Biochemist: A proline at the start of a glycine-rich stretch of loop marks this site on lysozyme, the target, and a minibinder is modelled against it.

The target sequence is MMRISEKGITLIKEFEGCSLTAYPDPGTGGDPWTIGYGWTHSVDGKPVKPGMMIDEATAERLLNTGLVGYENDVSRLVKVKLTQGQFDALVSFAYNLGARTLSSSTLLRKLNAGDYAGAADEFLRWNKAGGKVLNGLTRRREAERALFLS

The starting binder is MITKEELKKFMEKHAPPNLAEEFKEEALEIVKNKDKFTKEDLEELLDEISGLGDIKFVMKFIELLSKVD

The two are predicted to dock like this:
Amino acid sequence: MMRISEKGITLIKEFEGCSLTAYPDPGTGGDPWTIGYGWTHSVDGKPVKPGMMIDEATAERLLNTGLVGYENDVSRLVKVKLTQGQFDALVSFAYNLGARTLSSSTLLRKLNAGDYAGAADEFLRWNKAGGKVLNGLTRRREAERALFLS
Amino acid sequence: MITKEELKKFMEKHAPPNLAEEFKEEALEIVKNKDKFTKEDLEELLDEISGLGDIKFVMKFIELLSKVD
């Protein structure tokens, strides 16, 4: 089973913020409280609460734990051979947009048909929110495409 | 329009941590020099930051925009 490389983790970290103290959920502005790179489950048997603190090593461990589901989803959905960079980019895509989004995407369809170049270009199409193309999303998708092609 | 204070509270609740801290400290040029933000100001800001953090943040920002005159 493929695992995300340090290059893929670095890309995810570049776009995700990290906090060593608990912070509110981006969607609700409150619960579930979050720590590290978006972790909301128990930390060493304790629920995440306001005031909880962790170190960098713990934040890294939680990120790696949280990525396992996405790694498994990419491995299940992709029916063709992947380079490490291709795998990393797909995990990053699923992490940001969801495995369900990947599952139904033209990106995945082209990839599973052996059209790697077409799949790479499909990353660039996932740059909209609220019906509008956003430059920040474009930059994130460009970074993922570059990793996919590396 | 929304006030600087309203934008900072929004960012404290919804933004990725590094970005929220930049707003709290008023480290960004757009925050330093303005007390109020038009819908157009917020659209420009969203366009720049939309790749950061959870997609839920972007969707919440869009919800904020829908409430601004």

Structural biologist: That proline is the target's P26. Every structure and outcome here reflects a computer's prediction of the interface, not a laboratory measurement.

Biochemist: The first trial is I55→M, in binder helix 5, where isoleucine rests against the target's L97. What happens to binding?

Structural biologist: It is predicted to improve, so M55 enters the working design. Methionine keeps L97 and also reaches the target's N96 and L137. Its longer, unbranched chain probably fits this largely nonpolar patch better.

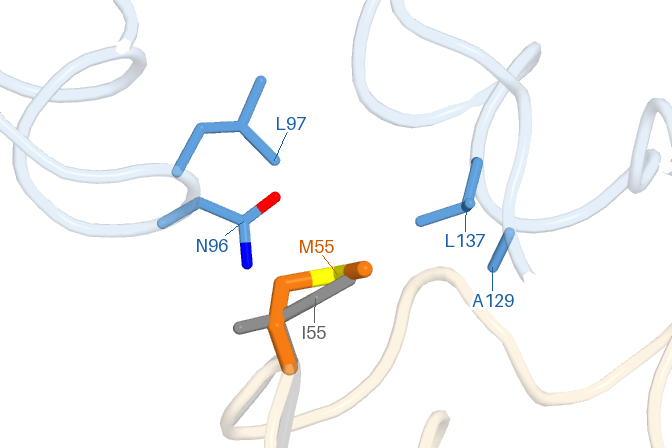
I55→M beside target N96, L97, A129 and L137, with the old side chain gray, the new one orange and target residues blue. Here and below, any dashes link polar atoms that lie close in one sampled model; the discussion ignores those that don't recur across predictions.

Biochemist: Suppose I introduce L52→F in the binder's loop, where leucine lies against the target's F15?

Structural biologist: Predicted binding stays put, and L52 remains. Phenylalanine meets the same ring, while binder N18 settles against target G17. Either hydrophobic side chain seems adequate.

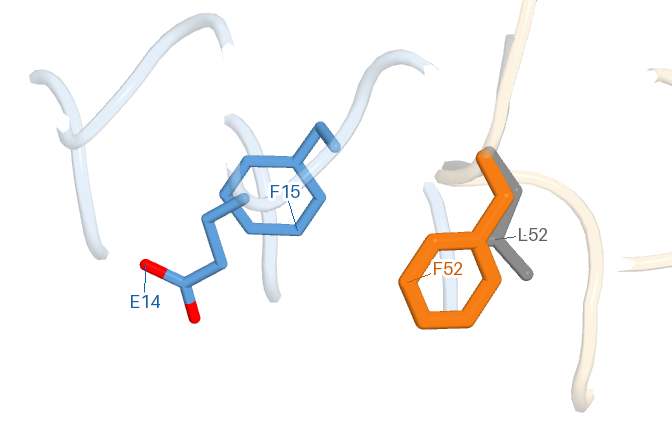
L52→F beside target E14 and F15.

Biochemist: How would S50→A fare? This helix 4 serine touches the target's L134 and hydrogen-bonds to the backbone of G136 and L137.

Structural biologist: Worse than the working design, by prediction. Alanine contacts both leucines and makes a backbone hydrogen bond with L137, but that apparently cannot replace the hydroxyl's bonds.

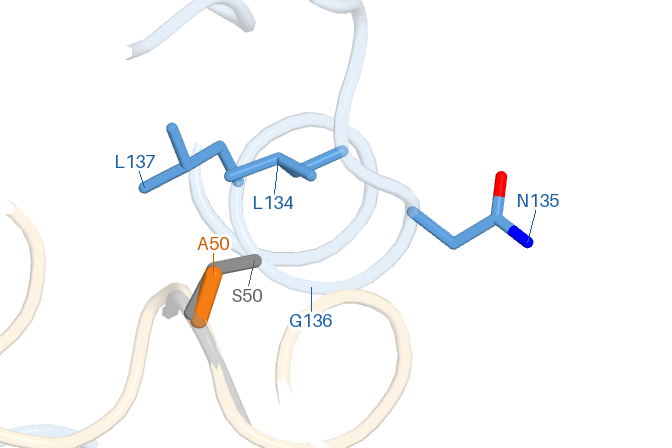
S50→A beside target L134, N135, G136 and L137.

Biochemist: Does H14→Y help or hurt? The histidine, in helix 1, leans on the target's P26 and hydrogen-bonds to its backbone.

Structural biologist: It is expected to hurt. Tyrosine lies against the target's T28 and G29 instead, and giving up the hold on P26 is the likely cost.

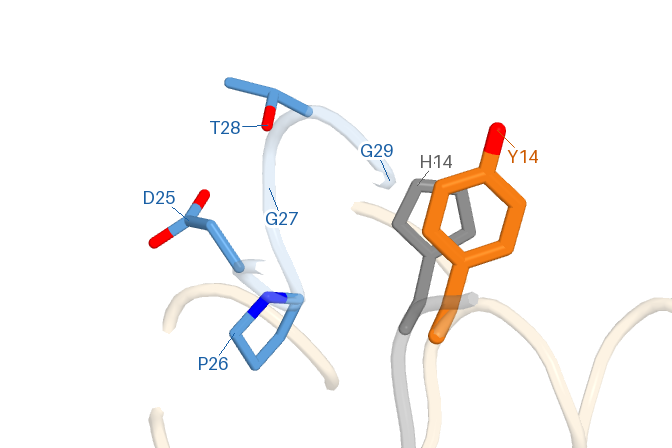
H14→Y beside the target loop from D25 to G29.

Biochemist: Describe the E12→R variant. That helix 1 glutamate only grazes the target's P24.

Structural biologist: It is modelled as binding about as well as the working design, which stands. Arginine is equally remote, so reversing the charge seems to matter little.

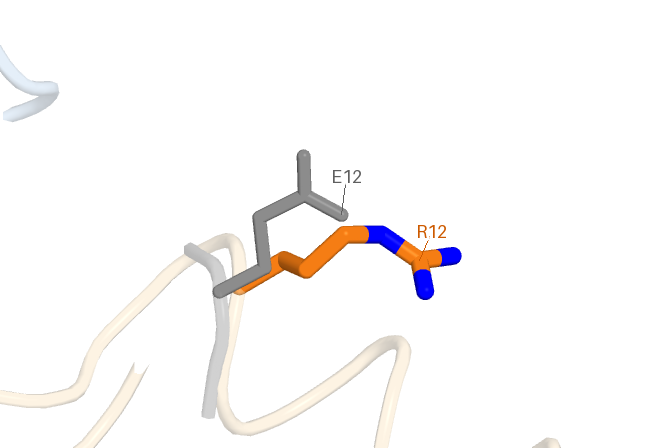
E12→R, with no target residue close enough to be drawn.

Biochemist: What happens with N18→M, in helix 2? The asparagine skims the target's G17 and C18.

Structural biologist: Predicted binding stays level, so N18 is retained. Methionine only brushes the target's F15, E16 and G17, apparently finding nowhere to bury itself.

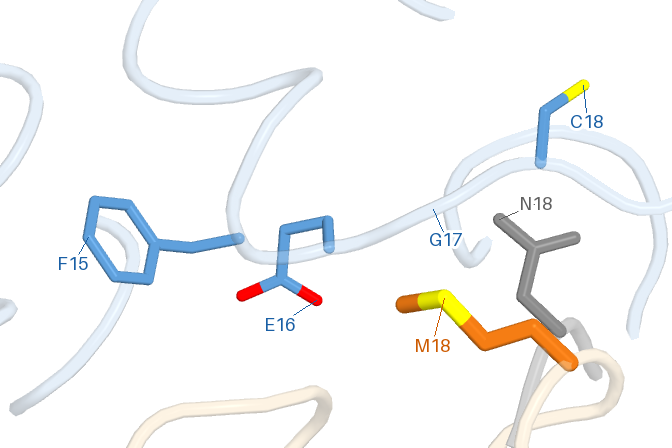
N18→M beside target F15, E16, G17 and C18.

Biochemist: And if I introduce M55→Y, replacing the methionine that meets the target's N96, L97 and L137?

Structural biologist: Computed binding decreases. Tyrosine keeps both leucines, reaches the target's A129 and hydrogen-bonds to the K128 backbone, but leaves N96. A flexible chain may suit this space better than a rigid ring.

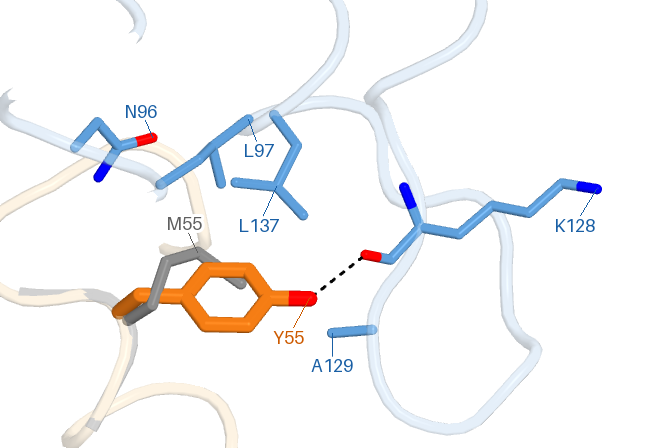
M55→Y beside target N96, L97, K128, A129 and L137.

Biochemist: How would S50→E compare, given the serine's bonds to the target backbone at G136 and L137?

Structural biologist: Far worse in the prediction, with no dependable bound structure to inspect. Glutamate is presumably too large and too charged for a snug spot beside the backbone.

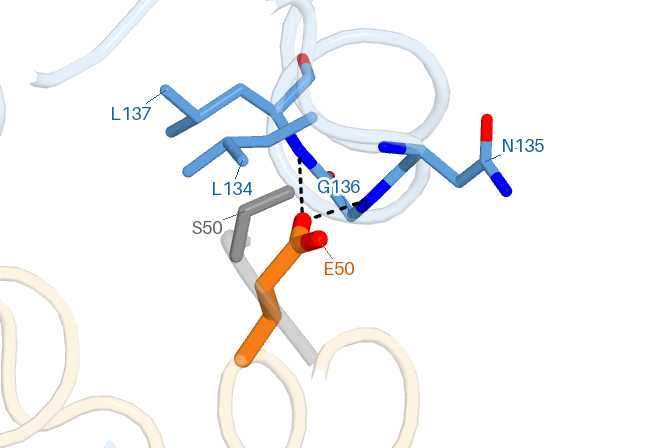
S50→E beside target L134, N135, G136 and L137.

Biochemist: Does E12→Q + K13→E + L52→M help or hurt? Binder E12 grazes the target's P24, K13 in helix 1 rests on G29, and L52 meets F15.

Structural biologist: Together they are predicted to hurt. Q12 remains peripheral, E13 only skims the target's P24, D25 and G29, and M52 hardly reaches F15. Looser packing or a negative charge near D25 could be responsible, but no substitution can be singled out.

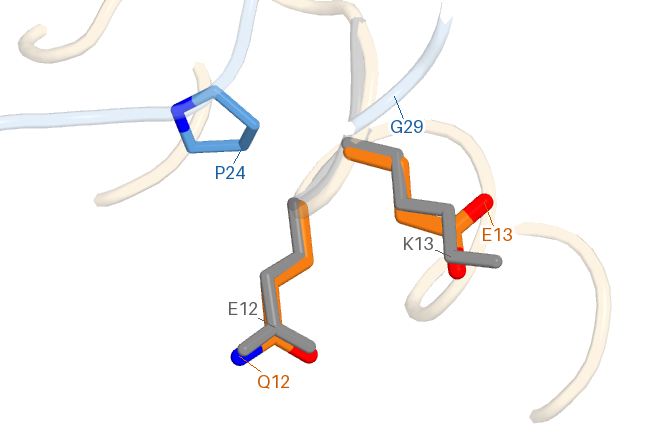
K13→E + E12→Q, with target P24 and G29.

Biochemist: How does H14→Q bind, with glutamine replacing the histidine bonded to the target's P26?

Structural biologist: More weakly, according to the model. Glutamine can donate hydrogen bonds, yet here it only brushes the target loop from P26 to G29. Polarity without the right geometry seems insufficient.

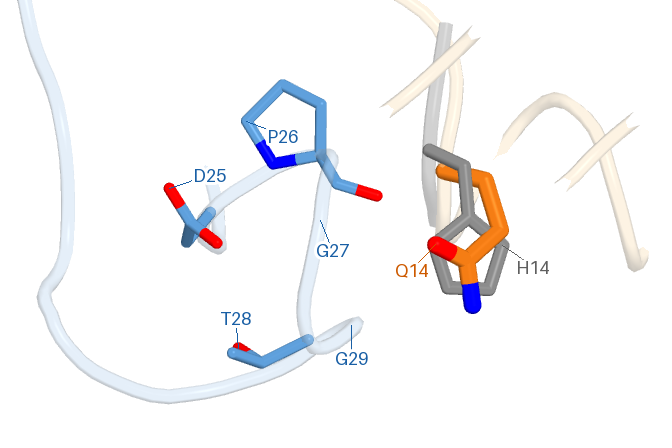
H14→Q beside the target loop from D25 to G29.

Biochemist: What happens with H14→P + G53→K + K56→V? H14 holds the target's P26, the backbone of loop residue G53 bonds to target F15 and R140, and K56 in helix 5 forms a salt bridge with target D25.

Structural biologist: Predicted binding deteriorates sharply, and no reliable complex emerges. Proline could disrupt the helix, lysine could crowd the glycine's place, and valine cannot form the salt bridge. Their shares are unknown.

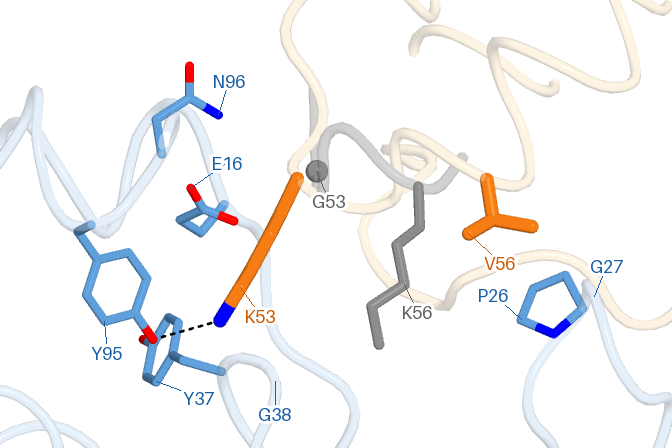
G53→K + K56→V among target E16, P26, G27, Y37, Y95 and N96.

Biochemist: Suppose I introduce H14→W, again where histidine touches and bonds to the target's P26?

Structural biologist: Expected binding decreases. Tryptophan covers the target loop from P26 to G29 but lacks the hydrogen bond, and binder D54 ends up near the like-charged target D25. Broader contact apparently fails to compensate.

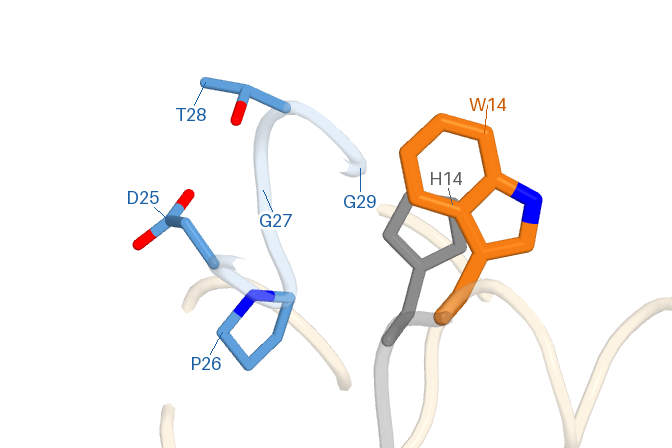
H14→W beside the target loop from D25 to G29.

Biochemist: How would K13→Y fare, where lysine rests on the target's G29?

Structural biologist: On par with the working design in the prediction, so K13 stays. Tyrosine merely skims the target's P24, D25, P26 and G29, suggesting that the lysine's packing contributes little.

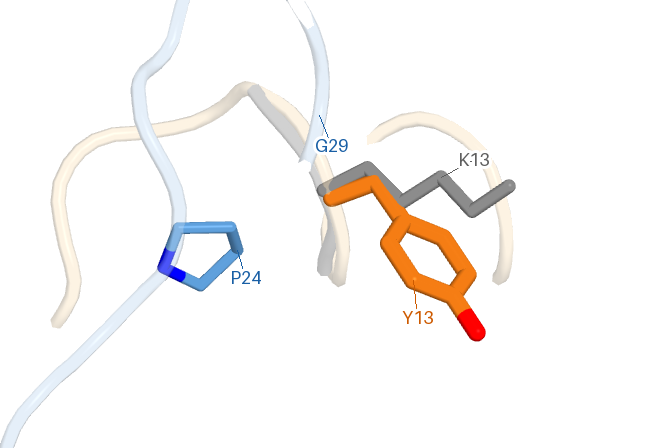
K13→Y beside target P24 and G29.

Biochemist: Does D47→S help or hurt? This helix 4 aspartate lies against the target's N135, hydrogen-bonds to its side chain and backbone, and makes a backbone bond with G136.

Structural biologist: It is predicted to help, and S47 joins the working design. Serine touches the target's L134, keeps the bonds to the N135 and G136 backbone, and adds a backbone-to-backbone bond with N135. Binder E48 now bonds to N135 too. The smaller, neutral residue probably lets the two chains nestle closer.

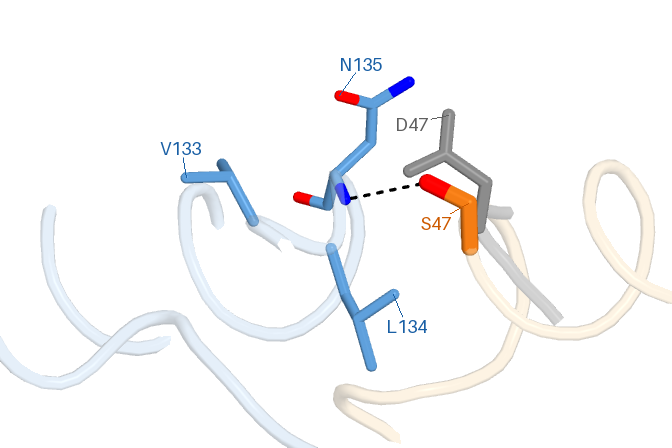
D47→S beside target V133, L134 and N135.

Biochemist: Describe N18→Q + S47→D + M55→I. N18 skims the target's G17 and C18, S47 sits along L134 to G136, and M55 meets N96, L97 and L137.

Structural biologist: That variant is modelled as binding far more weakly. Q18 touches the target's G17 and bonds to the C18 backbone, but D47 resumes its old contacts, binder E48 loses N135, and I55 reaches only L137. Undoing both earlier gains is the likely cause, though Q18's effect is not isolated.

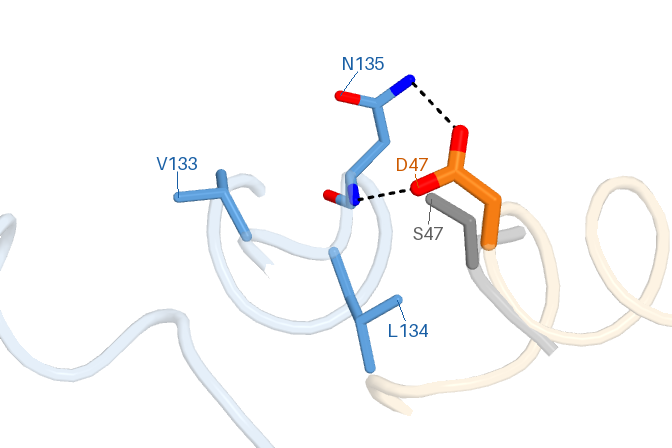
S47→D beside target V133, L134 and N135.

Biochemist: What happens with E12→L + P17→L + V58→E? E12 grazes the target's P24, P17 in helix 2 lies against S19 and Y23, and V58 in helix 5 lightly touches A129 and L134.

Structural biologist: Predicted binding falls steeply, without a trustworthy bound structure. Losing proline's fit or placing a charge beside nonpolar residues might explain it, but the effects cannot be separated.

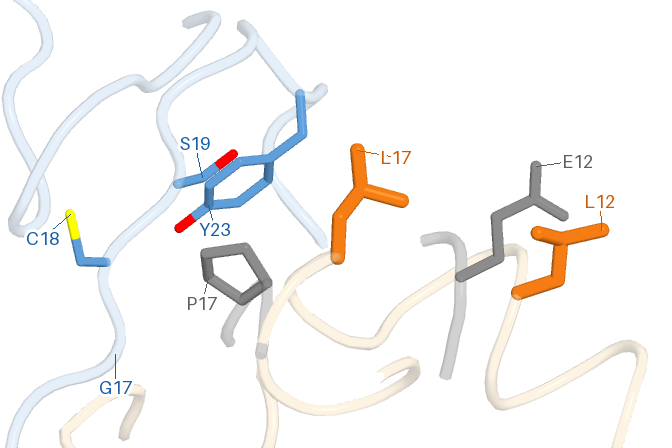
P17→L + E12→L, with target G17, C18, S19 and Y23.

Biochemist: And if I introduce L52→F + D54→P + M59→Y? L52 meets the target's F15, D54 in the same loop rests on P26, and M59 in helix 5 grazes A129.

Structural biologist: Computed binding increases, and the working design takes all three. Each keeps its partner, while binder P17 gains target C18, and binder N18 touches target G17 and bonds to the F15 backbone. Proline may stiffen the loop and removes a negative charge near target D25. Still, credit belongs to the set, and L52→F alone makes no clear difference in the earlier background.

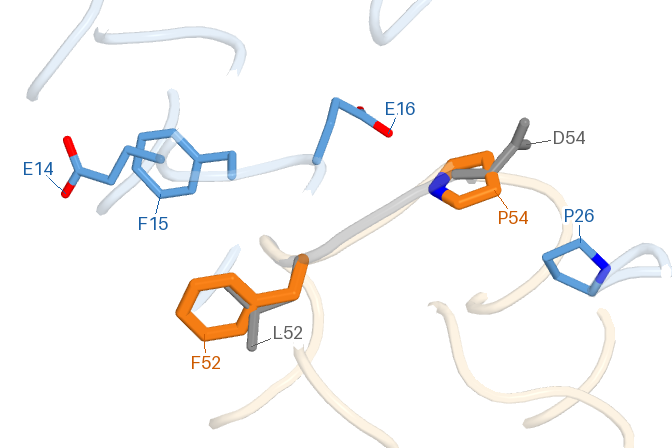
L52→F + D54→P beside target E14, F15, E16 and P26.

Biochemist: How would H14→Y fare in this background, where histidine hydrogen-bonds to the target's P26 backbone without packing against it?

Structural biologist: About on par, by prediction, so H14 stays. Tyrosine again lies on the target's T28 and G29. Binder N18 loses its bond to target F15, while binder K60 gains one to the target's G27 backbone. That gain may offset the losses, so the histidine's value seems to depend on its surroundings.

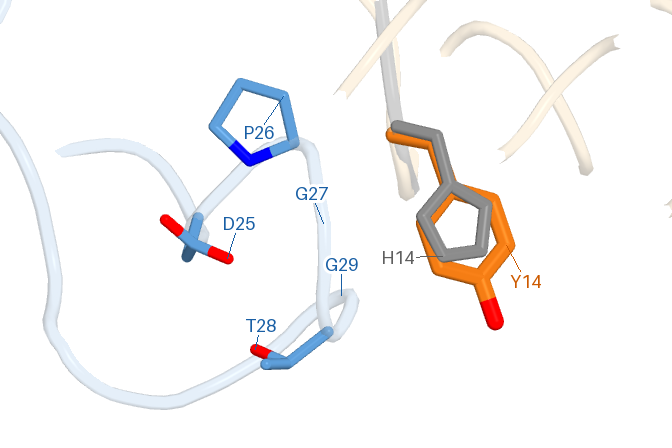
H14→Y beside the target loop from D25 to G29.

Biochemist: Which design comes out best overall?

Structural biologist: The one carrying D47→S + L52→F + D54→P + I55→M + M59→Y. It is predicted to bind far better than the starting binder, with a confidently modelled interface.

Its sequence is MITKEELKKFMEKHAPPNLAEEFKEEALEIVKNKDKFTKEDLEELLSEISGFGPMKFVYKFIELLSKVD

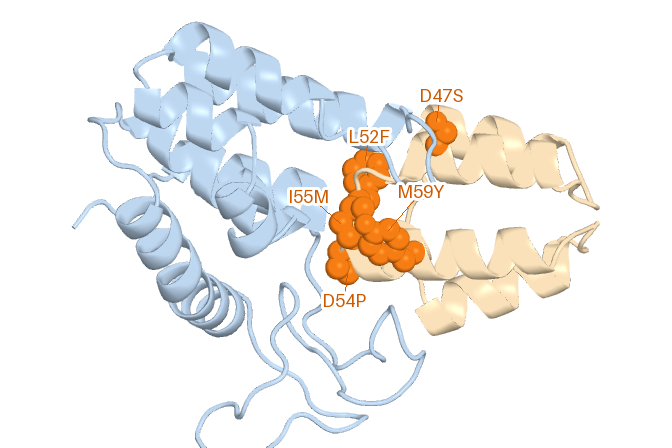
The whole final complex, with the target pale blue, the binder pale orange and side chains that differ from the start as orange spheres.

Biochemist: So what does this target want from a binder?

Structural biologist: The predictions favor serines at binder positions 47 and 50, small and polar enough to bond with the target backbone from N135 to L137, and a flexible methionine at 55 against target N96, L97 and L137. They favor leucine or phenylalanine at 52 against target F15, with F52, P54 and Y59 succeeding as a set. Histidine is the safest choice at 14 for target P26, while 12, 13 and 18 tolerate the single substitutions tried.

Binder E48 and K56 form salt bridges with target R139 and D25, G51 and G53 bond through their backbones to target R140, and P17 lies against target Y23, though no trial tests these individually. The predictions argue against acidic side chains at 47 or 50, losing the hydroxyl at 50, and isoleucine or tyrosine at 55.